# Side-chain swaps in a minibinder against a Myxococcota response regulator

The binder covers a largely nonpolar surface on its target, a response regulator from Myxococcota. The surface consists of a helix near the start of the target chain, a helix near its end and the loop leading into the latter, with serines and charged residues around the edge.

Target sequence, possibly one domain of the protein: MRILVVEDQDSIRKMIEALVQARGYSVTAVANGAKAIDVATTDPPKLVLLDLMLPGQYDGFEVCRRLRADPTTRSIPVIIISALDDPDSRAKATDAGANAYYTKPFSPIALLKEIERQVGAG

Starting minibinder, 63 residues: SADEVLDEMEKIEPKLDPDDKKIARRMTAFFRKLLKEKGGKLSEEEYEQAKNFLQDLKEEAAN

A model of the two together, with the target as the first chain:
């Protein structure tokens, strides 16, 4: 069971990868939105952990919108993990199709439970 | 300090159920390696996340 992690900061991306692997998931971790879309389309994951603040062409809002627009990836659960904690960012993430929103620093136990819930909800 | 946070995570680990113990062990190892690689100083974001992991584990151990 594979999870896609999208986070541009190297140590934070590796931290999330280690956390998720410790629960027994396989992980593909990428550092930008374009790669995230490519990987999700080519080899669909069971769930996406997505940072909103990504460098380059696609920020996390756009990544989420594009995943929802493509039938291949439309149903994949998306959990946001972001430093942005304002109501406008949360509303934009919901409008883009995100399933849950966690601000940094996040609770590792709560995040793992949410992953299990989303994957199990099938 | 980062060392103090990690020391406390190690003290809590034996009090956790098996699944949480595995997570605590893996995360403590991750942060210790990161701390060593960064010459003994985590970034503010890394440190805050380590502190948050400790708090999360404390809450689980109390249950």
């Amino acid at each position: 069971m594979r999870i896609l992690v999208v986070e541009d900061q190297d140590s934070i991306r590796k931290m999330i990868e280690a956390l998720v692997q410790a629960r027994g998931y396989s992980v593909t971790a990428v550092a930008n939105g374009a790669k995230a879309i490519d990987v999700a389309t080519t080899d669909p994951p069971k769930l996406v952990l997505l940072d909103l603040m990504l460098p380059g062409q696609y920020d996390g809002f756009e990544v989420c919108r594009r995943l929802r627009a493509d039938p291949t990836t439309r149903s994949i659960p998306v959990i946001i993990i972001s430093a942005l904690d304002d109501p406008d960012s949360r509303a934009k993430a919901t409008d883009a199709g995100a399933n849950a929103y966690y601000t940094k620093p996040f609770s590792p136990i709560a995040l793992l439970k949410e992953i299990e819930r989303q994957v199990g909800a099938g | 300090s980062a060392d103090e946070v990690l020391d406390e995570m190690e003290k809590i680990e034996p009090k956790l159920d098996p699944d949480d113990k595995k997570i605590a062990r893996r995360m403590t190892a991750f942060f210790r390696k990161l701390l060593k690689e960064k010459g003994g100083k985590l970034s503010e974001e890394e440190y805050e996340q380590a502190k948050n992991f400790l708090q999360d584990l404390k809450e689980e151990a109390a249950n």

Binder helix 2 lies along the target helix running from S11 to R23, while binder helix 3 reaches from target S11 and I12 across to the stretch from K104 to I109. All structures here are computed, and every effect on binding is a prediction rather than a measurement. Each round modifies the best design so far and is compared with it.

## Round 1: E to T at position 46, N to L at position 52

Swapping E to T at position 46 and N to L at position 52 leaves the ranking about level, so neither is kept. T46 loses the hydrogen bond to target S11. L52 gives up a hydrogen bond to the target F106 backbone but lies against P105, F106 and S107, which may offset the losses.

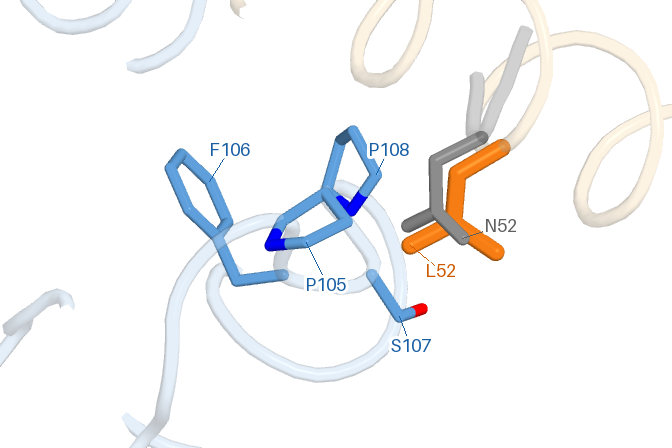
N to L at position 52, with the old side chain gray, the new one orange and target P105, F106, S107 and P108 blue. The close-ups each come from a single predicted structure, whose polar contacts are dashed; the text counts only contacts that most of the models share.

## Round 2: M to R at position 27

M to R at position 27 is predicted to weaken binding greatly and is discarded. Methionine rests against target L19, whereas arginine cannot be placed reliably. A charged group probably suits this nonpolar patch poorly.

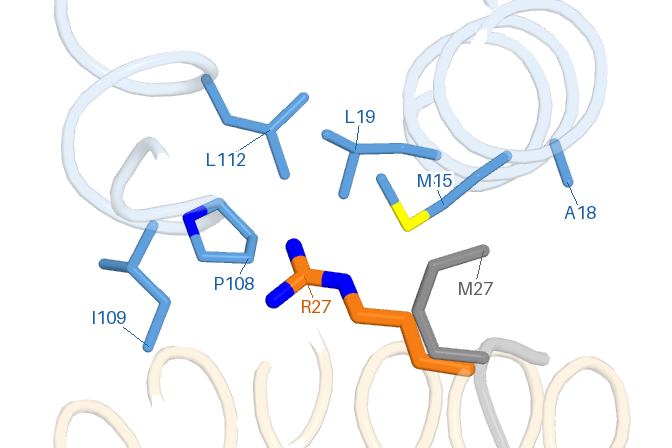
M to R at position 27, with target M15, A18, L19 and L112.

## Round 3: F to W at position 30, E to D at position 60

The calculation strongly disfavors F to W at position 30 combined with E to D at position 60. W30 retains target K14 and M15 and adds A18, while D60 still meets target I109. These contacts do not explain the decline, and both swaps are dropped.

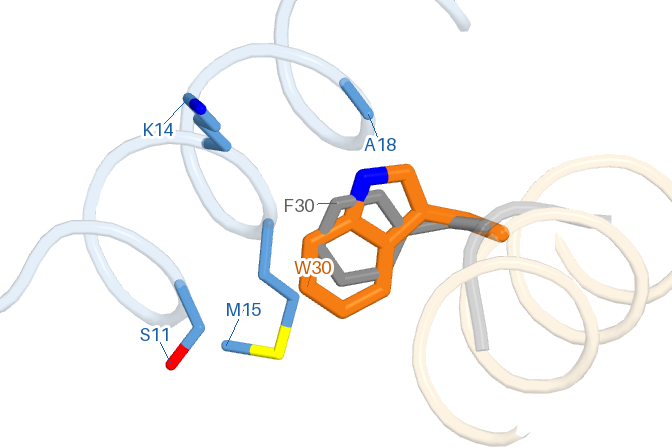
F to W at position 30, with target S11, K14, M15 and A18.

## Round 4: K to A at position 22, K to R at position 58

With K to A at position 22 and K to R at position 58, predicted binding is essentially unchanged, and the starting design stays. Binder K22 only grazes target A22, so alanine has little to lose. Neither residue at position 58 engages the target consistently.

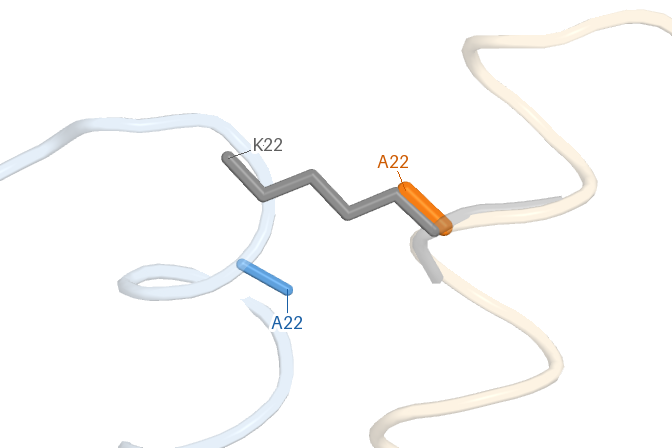
K to A at binder position 22, with target A22.

## Round 5: K to R at position 22, E to Y at position 60

The design carrying K to R at position 22 and E to Y at position 60 ranks worse and is set aside. R22 brushes target A22 as lysine does, and Y60 keeps the contact with target I109. Losing a negative charge near target K113 could matter, but the paired swaps leave the cause open.

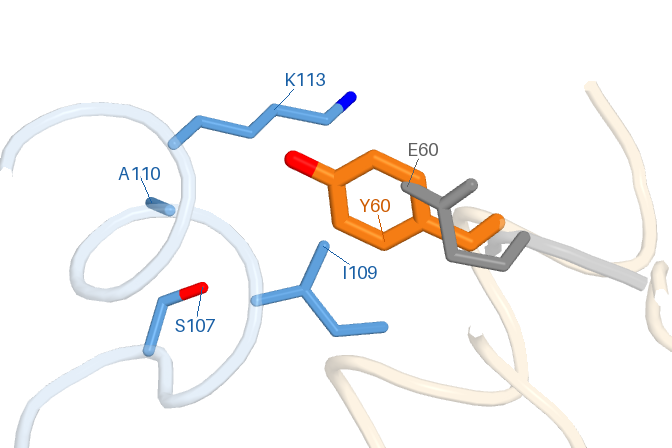
E to Y at position 60, with target S107, I109, A110 and K113.

## Round 6: E to Q at position 48

E to Q at position 48 makes no appreciable difference to the ranking and is not adopted. The neutral amide sits more fully against target P105 than glutamate does, apparently to little benefit.

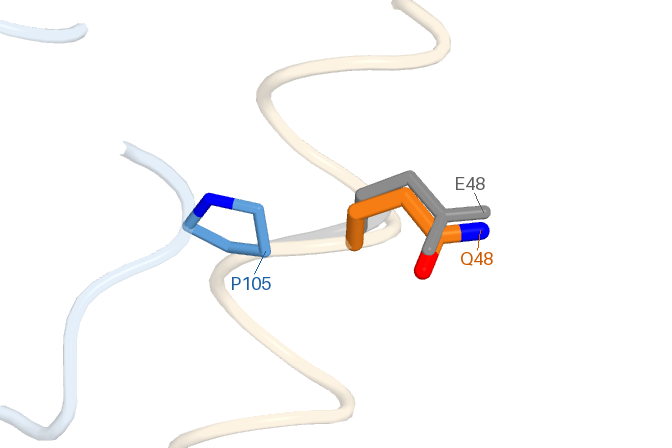
E to Q at position 48, with target P105.

## Round 7: E to A at position 46

The modelled interface deteriorates with E to A at position 46, so glutamate stays. It lies against target S11 and hydrogen-bonds to it, whereas alanine scarcely reaches S11 or I12. A methyl group seems too small to replace what is lost.

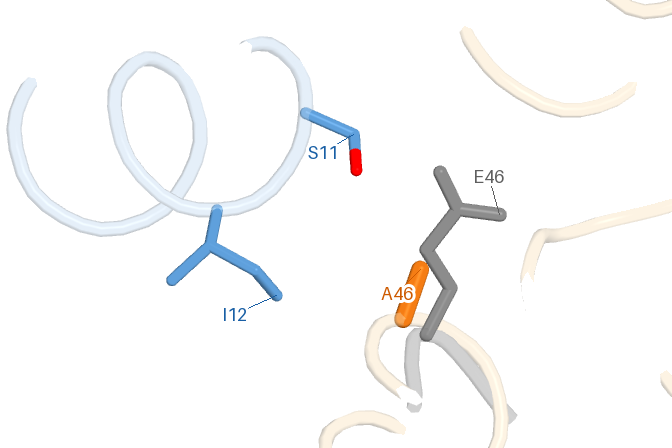
E to A at position 46, with target S11 and I12.

## Round 8: L to I at position 34

L to I at position 34 is expected to give a weaker binder and is rejected. Leucine touches target S11, but isoleucine makes no lasting contact. As the two are equal in size, the difference probably lies in shape, with isoleucine branching closer to the backbone.

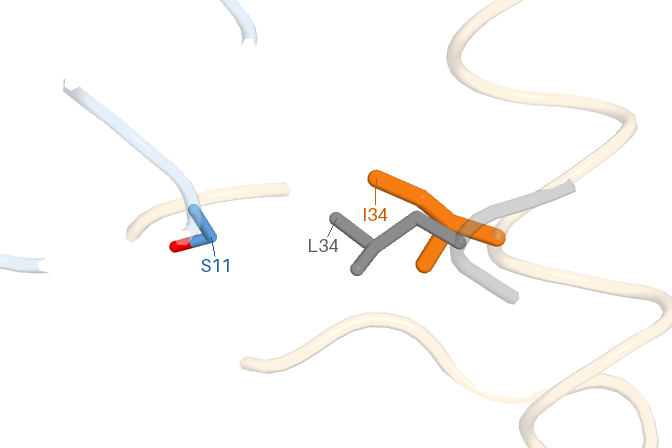
L to I at position 34, with target S11.

## Round 9: M to S at position 27

M to S at position 27 ranks far worse, and methionine is retained. The short, polar serine hardly reaches target L19. Together with the arginine result, this suggests that the site needs both length and nonpolar character.

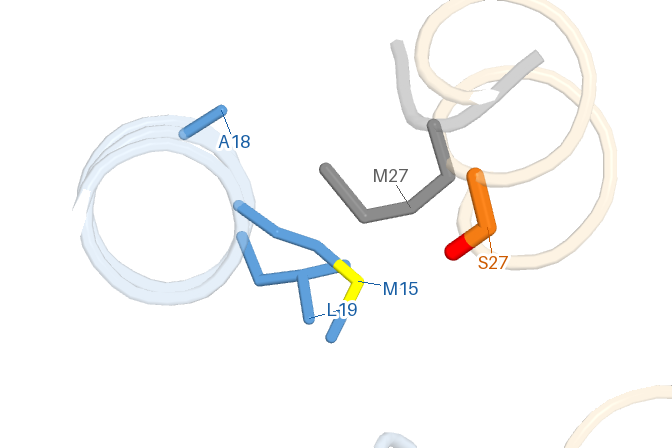
M to S at position 27, with target M15, A18 and L19.

## Round 10: I to V at position 23

The calculation is largely indifferent to I to V at position 23, which is not carried forward. Valine, a carbon smaller, keeps target L112 but loses target A22 and R23, so those contacts appear to contribute little.

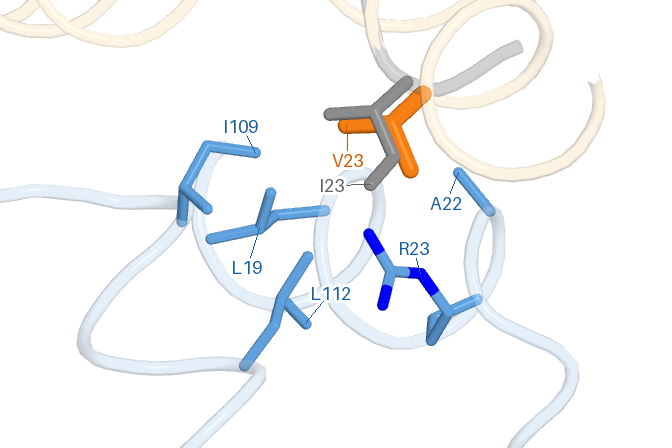
I to V at binder position 23, with target L19, A22, R23 and L112.

## Round 11: Q to L at position 49

Q to L at position 49 is predicted to strengthen binding and gives the new best design so far. Leucine forfeits glutamine's hydrogen bond to the target F106 backbone, but keeps contact with M15, P105 and F106 and adds I12. A hydrocarbon side chain probably suits these nonpolar surroundings better than an amide, which is costly to remove from water.

Other binder residues adjust. N52 shifts its packing from target P105 to F106 and gains a hydrogen bond to the P105 backbone, F53 reaches target I109, and I23 loses target L112.

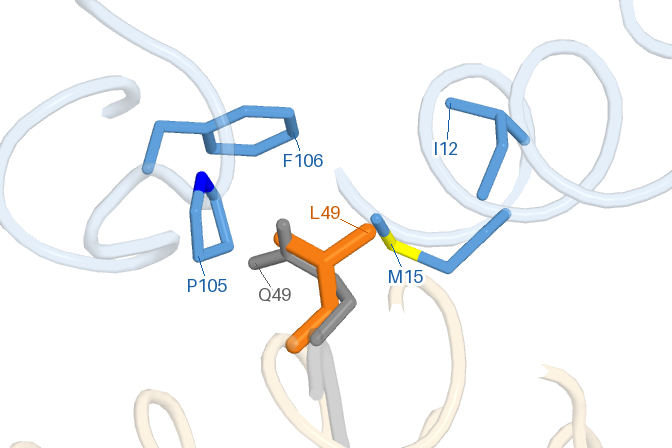
Q to L at position 49, with target I12, M15, P105 and F106.

## Round 12: D to I at position 20, S to D at position 43

Together, D to I at position 20 and S to D at position 43 rank better, and both join L49 in the best design so far. Position 20 only skims target R23 before and after, and position 43, in a loop, has no persistent target partner. The contacts do not account for the gain, and neither swap can be credited alone.

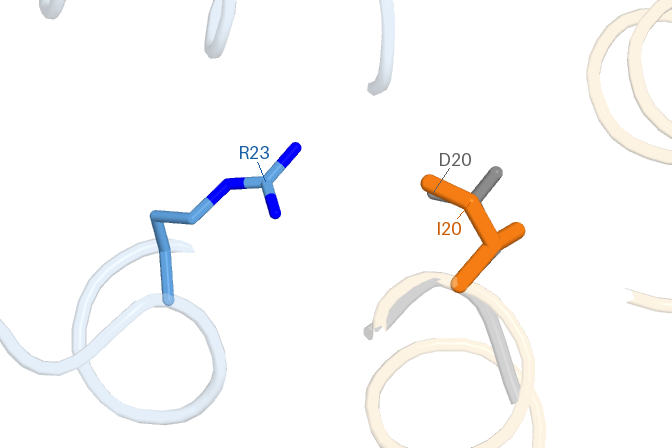
D to I at position 20, with target R23.

## Round 13: E to L at position 45

E to L at position 45 is favored by the calculation and carried forward. Glutamate touches target I12, hydrogen-bonds to Q9 and forms a salt bridge with K104. Leucine loses the polar links and instead lies against target I12, K104 and P105. Elsewhere, binder I23 loses target R23 and binder L49 loses target I12. Covering nonpolar surface, perhaps including the lysine's carbon chain, seems worth more here than polar interactions that compete with water.

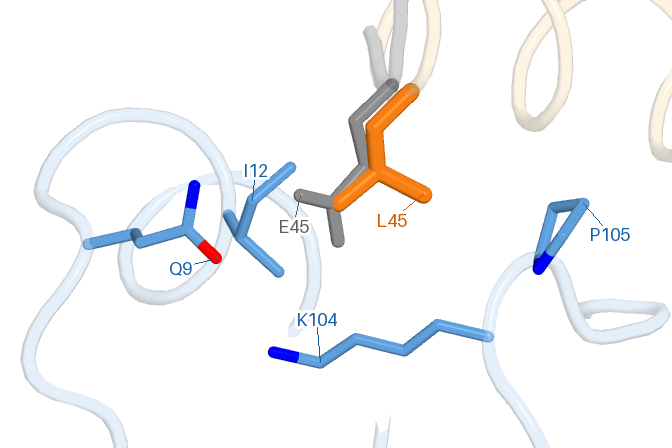
E to L at position 45, with target Q9, I12, K104 and P105.

## Round 14: E to L at position 46

E to L at position 46 ranks about the same, leaving the best design so far unchanged. Leucine loses the hydrogen bond to target S11 but spreads over S11, I12 and M15, while binder L34 loses its contact with S11. Unlike alanine, leucine may supply enough packing to break even.

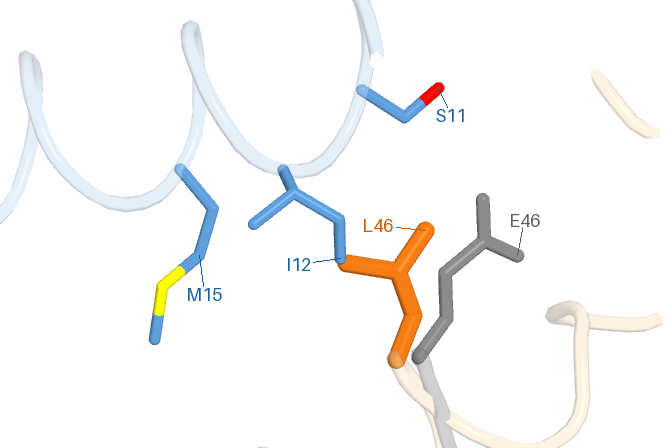
E to L at position 46, with target S11, I12 and M15.

## Round 15: I to V at position 20, L to W at position 34

A weaker binder is expected from I to V at position 20 with L to W at position 34, and neither is kept. Position 20 has no sustained target contact in either form. W34 retains target S11 and adds M15, so lost contact is no explanation. The bulky ring may fit awkwardly, though its effect is not isolated.

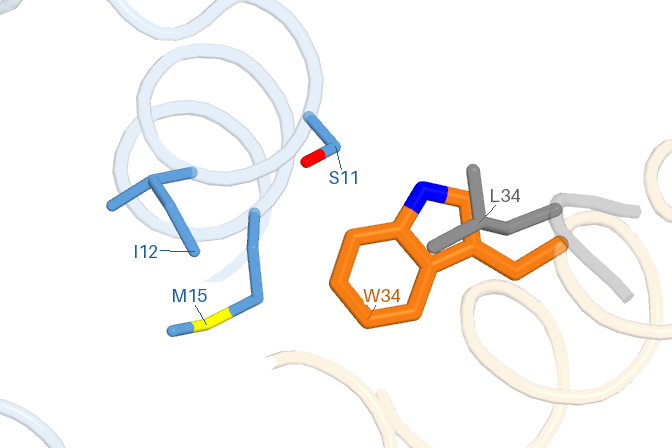
L to W at position 34, with target S11, I12 and M15.

## Round 16: F to M at position 31, L to V at position 45

F to M at position 31 with L to V at position 45 is disfavored by the calculation, and both are dropped. M31 makes only glancing contact with target M15, where phenylalanine sits firmly. V45 keeps target I12 but exchanges K104 and P105 for S11.

Binder helix 2 also gains contacts around target A22 and R23 while losing others at S11, K14 and M15. The smaller side chains may fill the interface less well, but their effects cannot be separated.

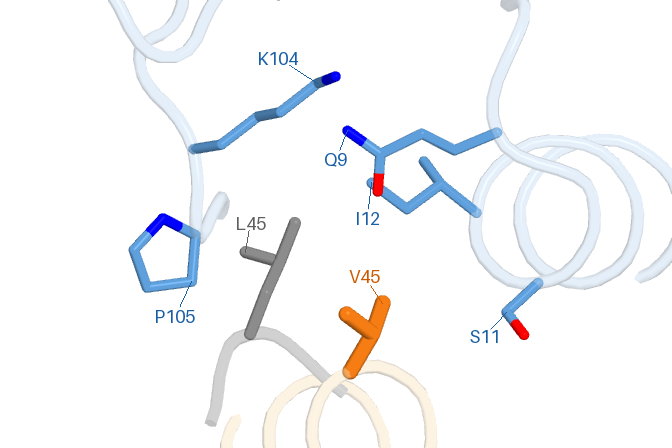
L to V at position 45, with target S11, I12, K104 and P105.

## The final design and what the target wants

The best design overall comes from round 13 and ranks far better than the start, with a confidently predicted interface. It carries D to I at position 20, S to D at position 43, E to L at position 45 and Q to L at position 49.

Final sequence: SADEVLDEMEKIEPKLDPDIKKIARRMTAFFRKLLKEKGGKLDELEYELAKNFLQDLKEEAAN

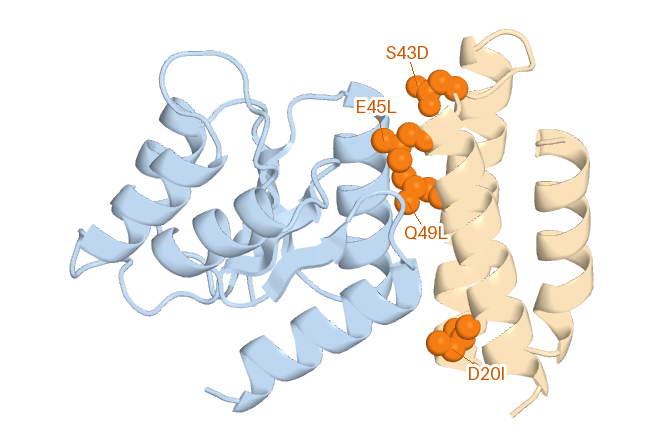
The final complex, with the target pale blue, the binder pale orange and side chains that differ from the start as orange spheres.

The predictions favor a nonpolar centre. Leucines at binder positions 45 and 49 together cover target I12, M15 and the loop from K104 to F106, and each is preferred to the polar residue it replaces. Binder M27 supplies a long nonpolar side chain against target M15, A18 and L19. Binder F30 and F31 meet target M15, and binder F53 meets target P108 and I109, although none of these rings is varied alone.

Around this centre, the favored model keeps polar contacts. Binder E46 hydrogen-bonds to target S11, though leucine serves about as well. Binder N52 bonds to the backbone of target P105 and F106, the untested binder D56 bonds to target S107 and the I109 backbone, and binder E60 forms a salt bridge with target K113. Binder I20 and D43 are favored as a pair, for reasons the contacts leave unexplained.

The predictions argue most strongly against arginine or serine at position 27, and also against alanine at 46 and isoleucine at 34. Tryptophan at 30 or 34, aspartate or tyrosine at 60, methionine at 31 and valine at 45 occur only in disfavored pairs, so those warnings are less certain. Added contact alone does not ensure stronger predicted binding: the gains traceable to single swaps come from placing leucine between target I12 and the loop around P105.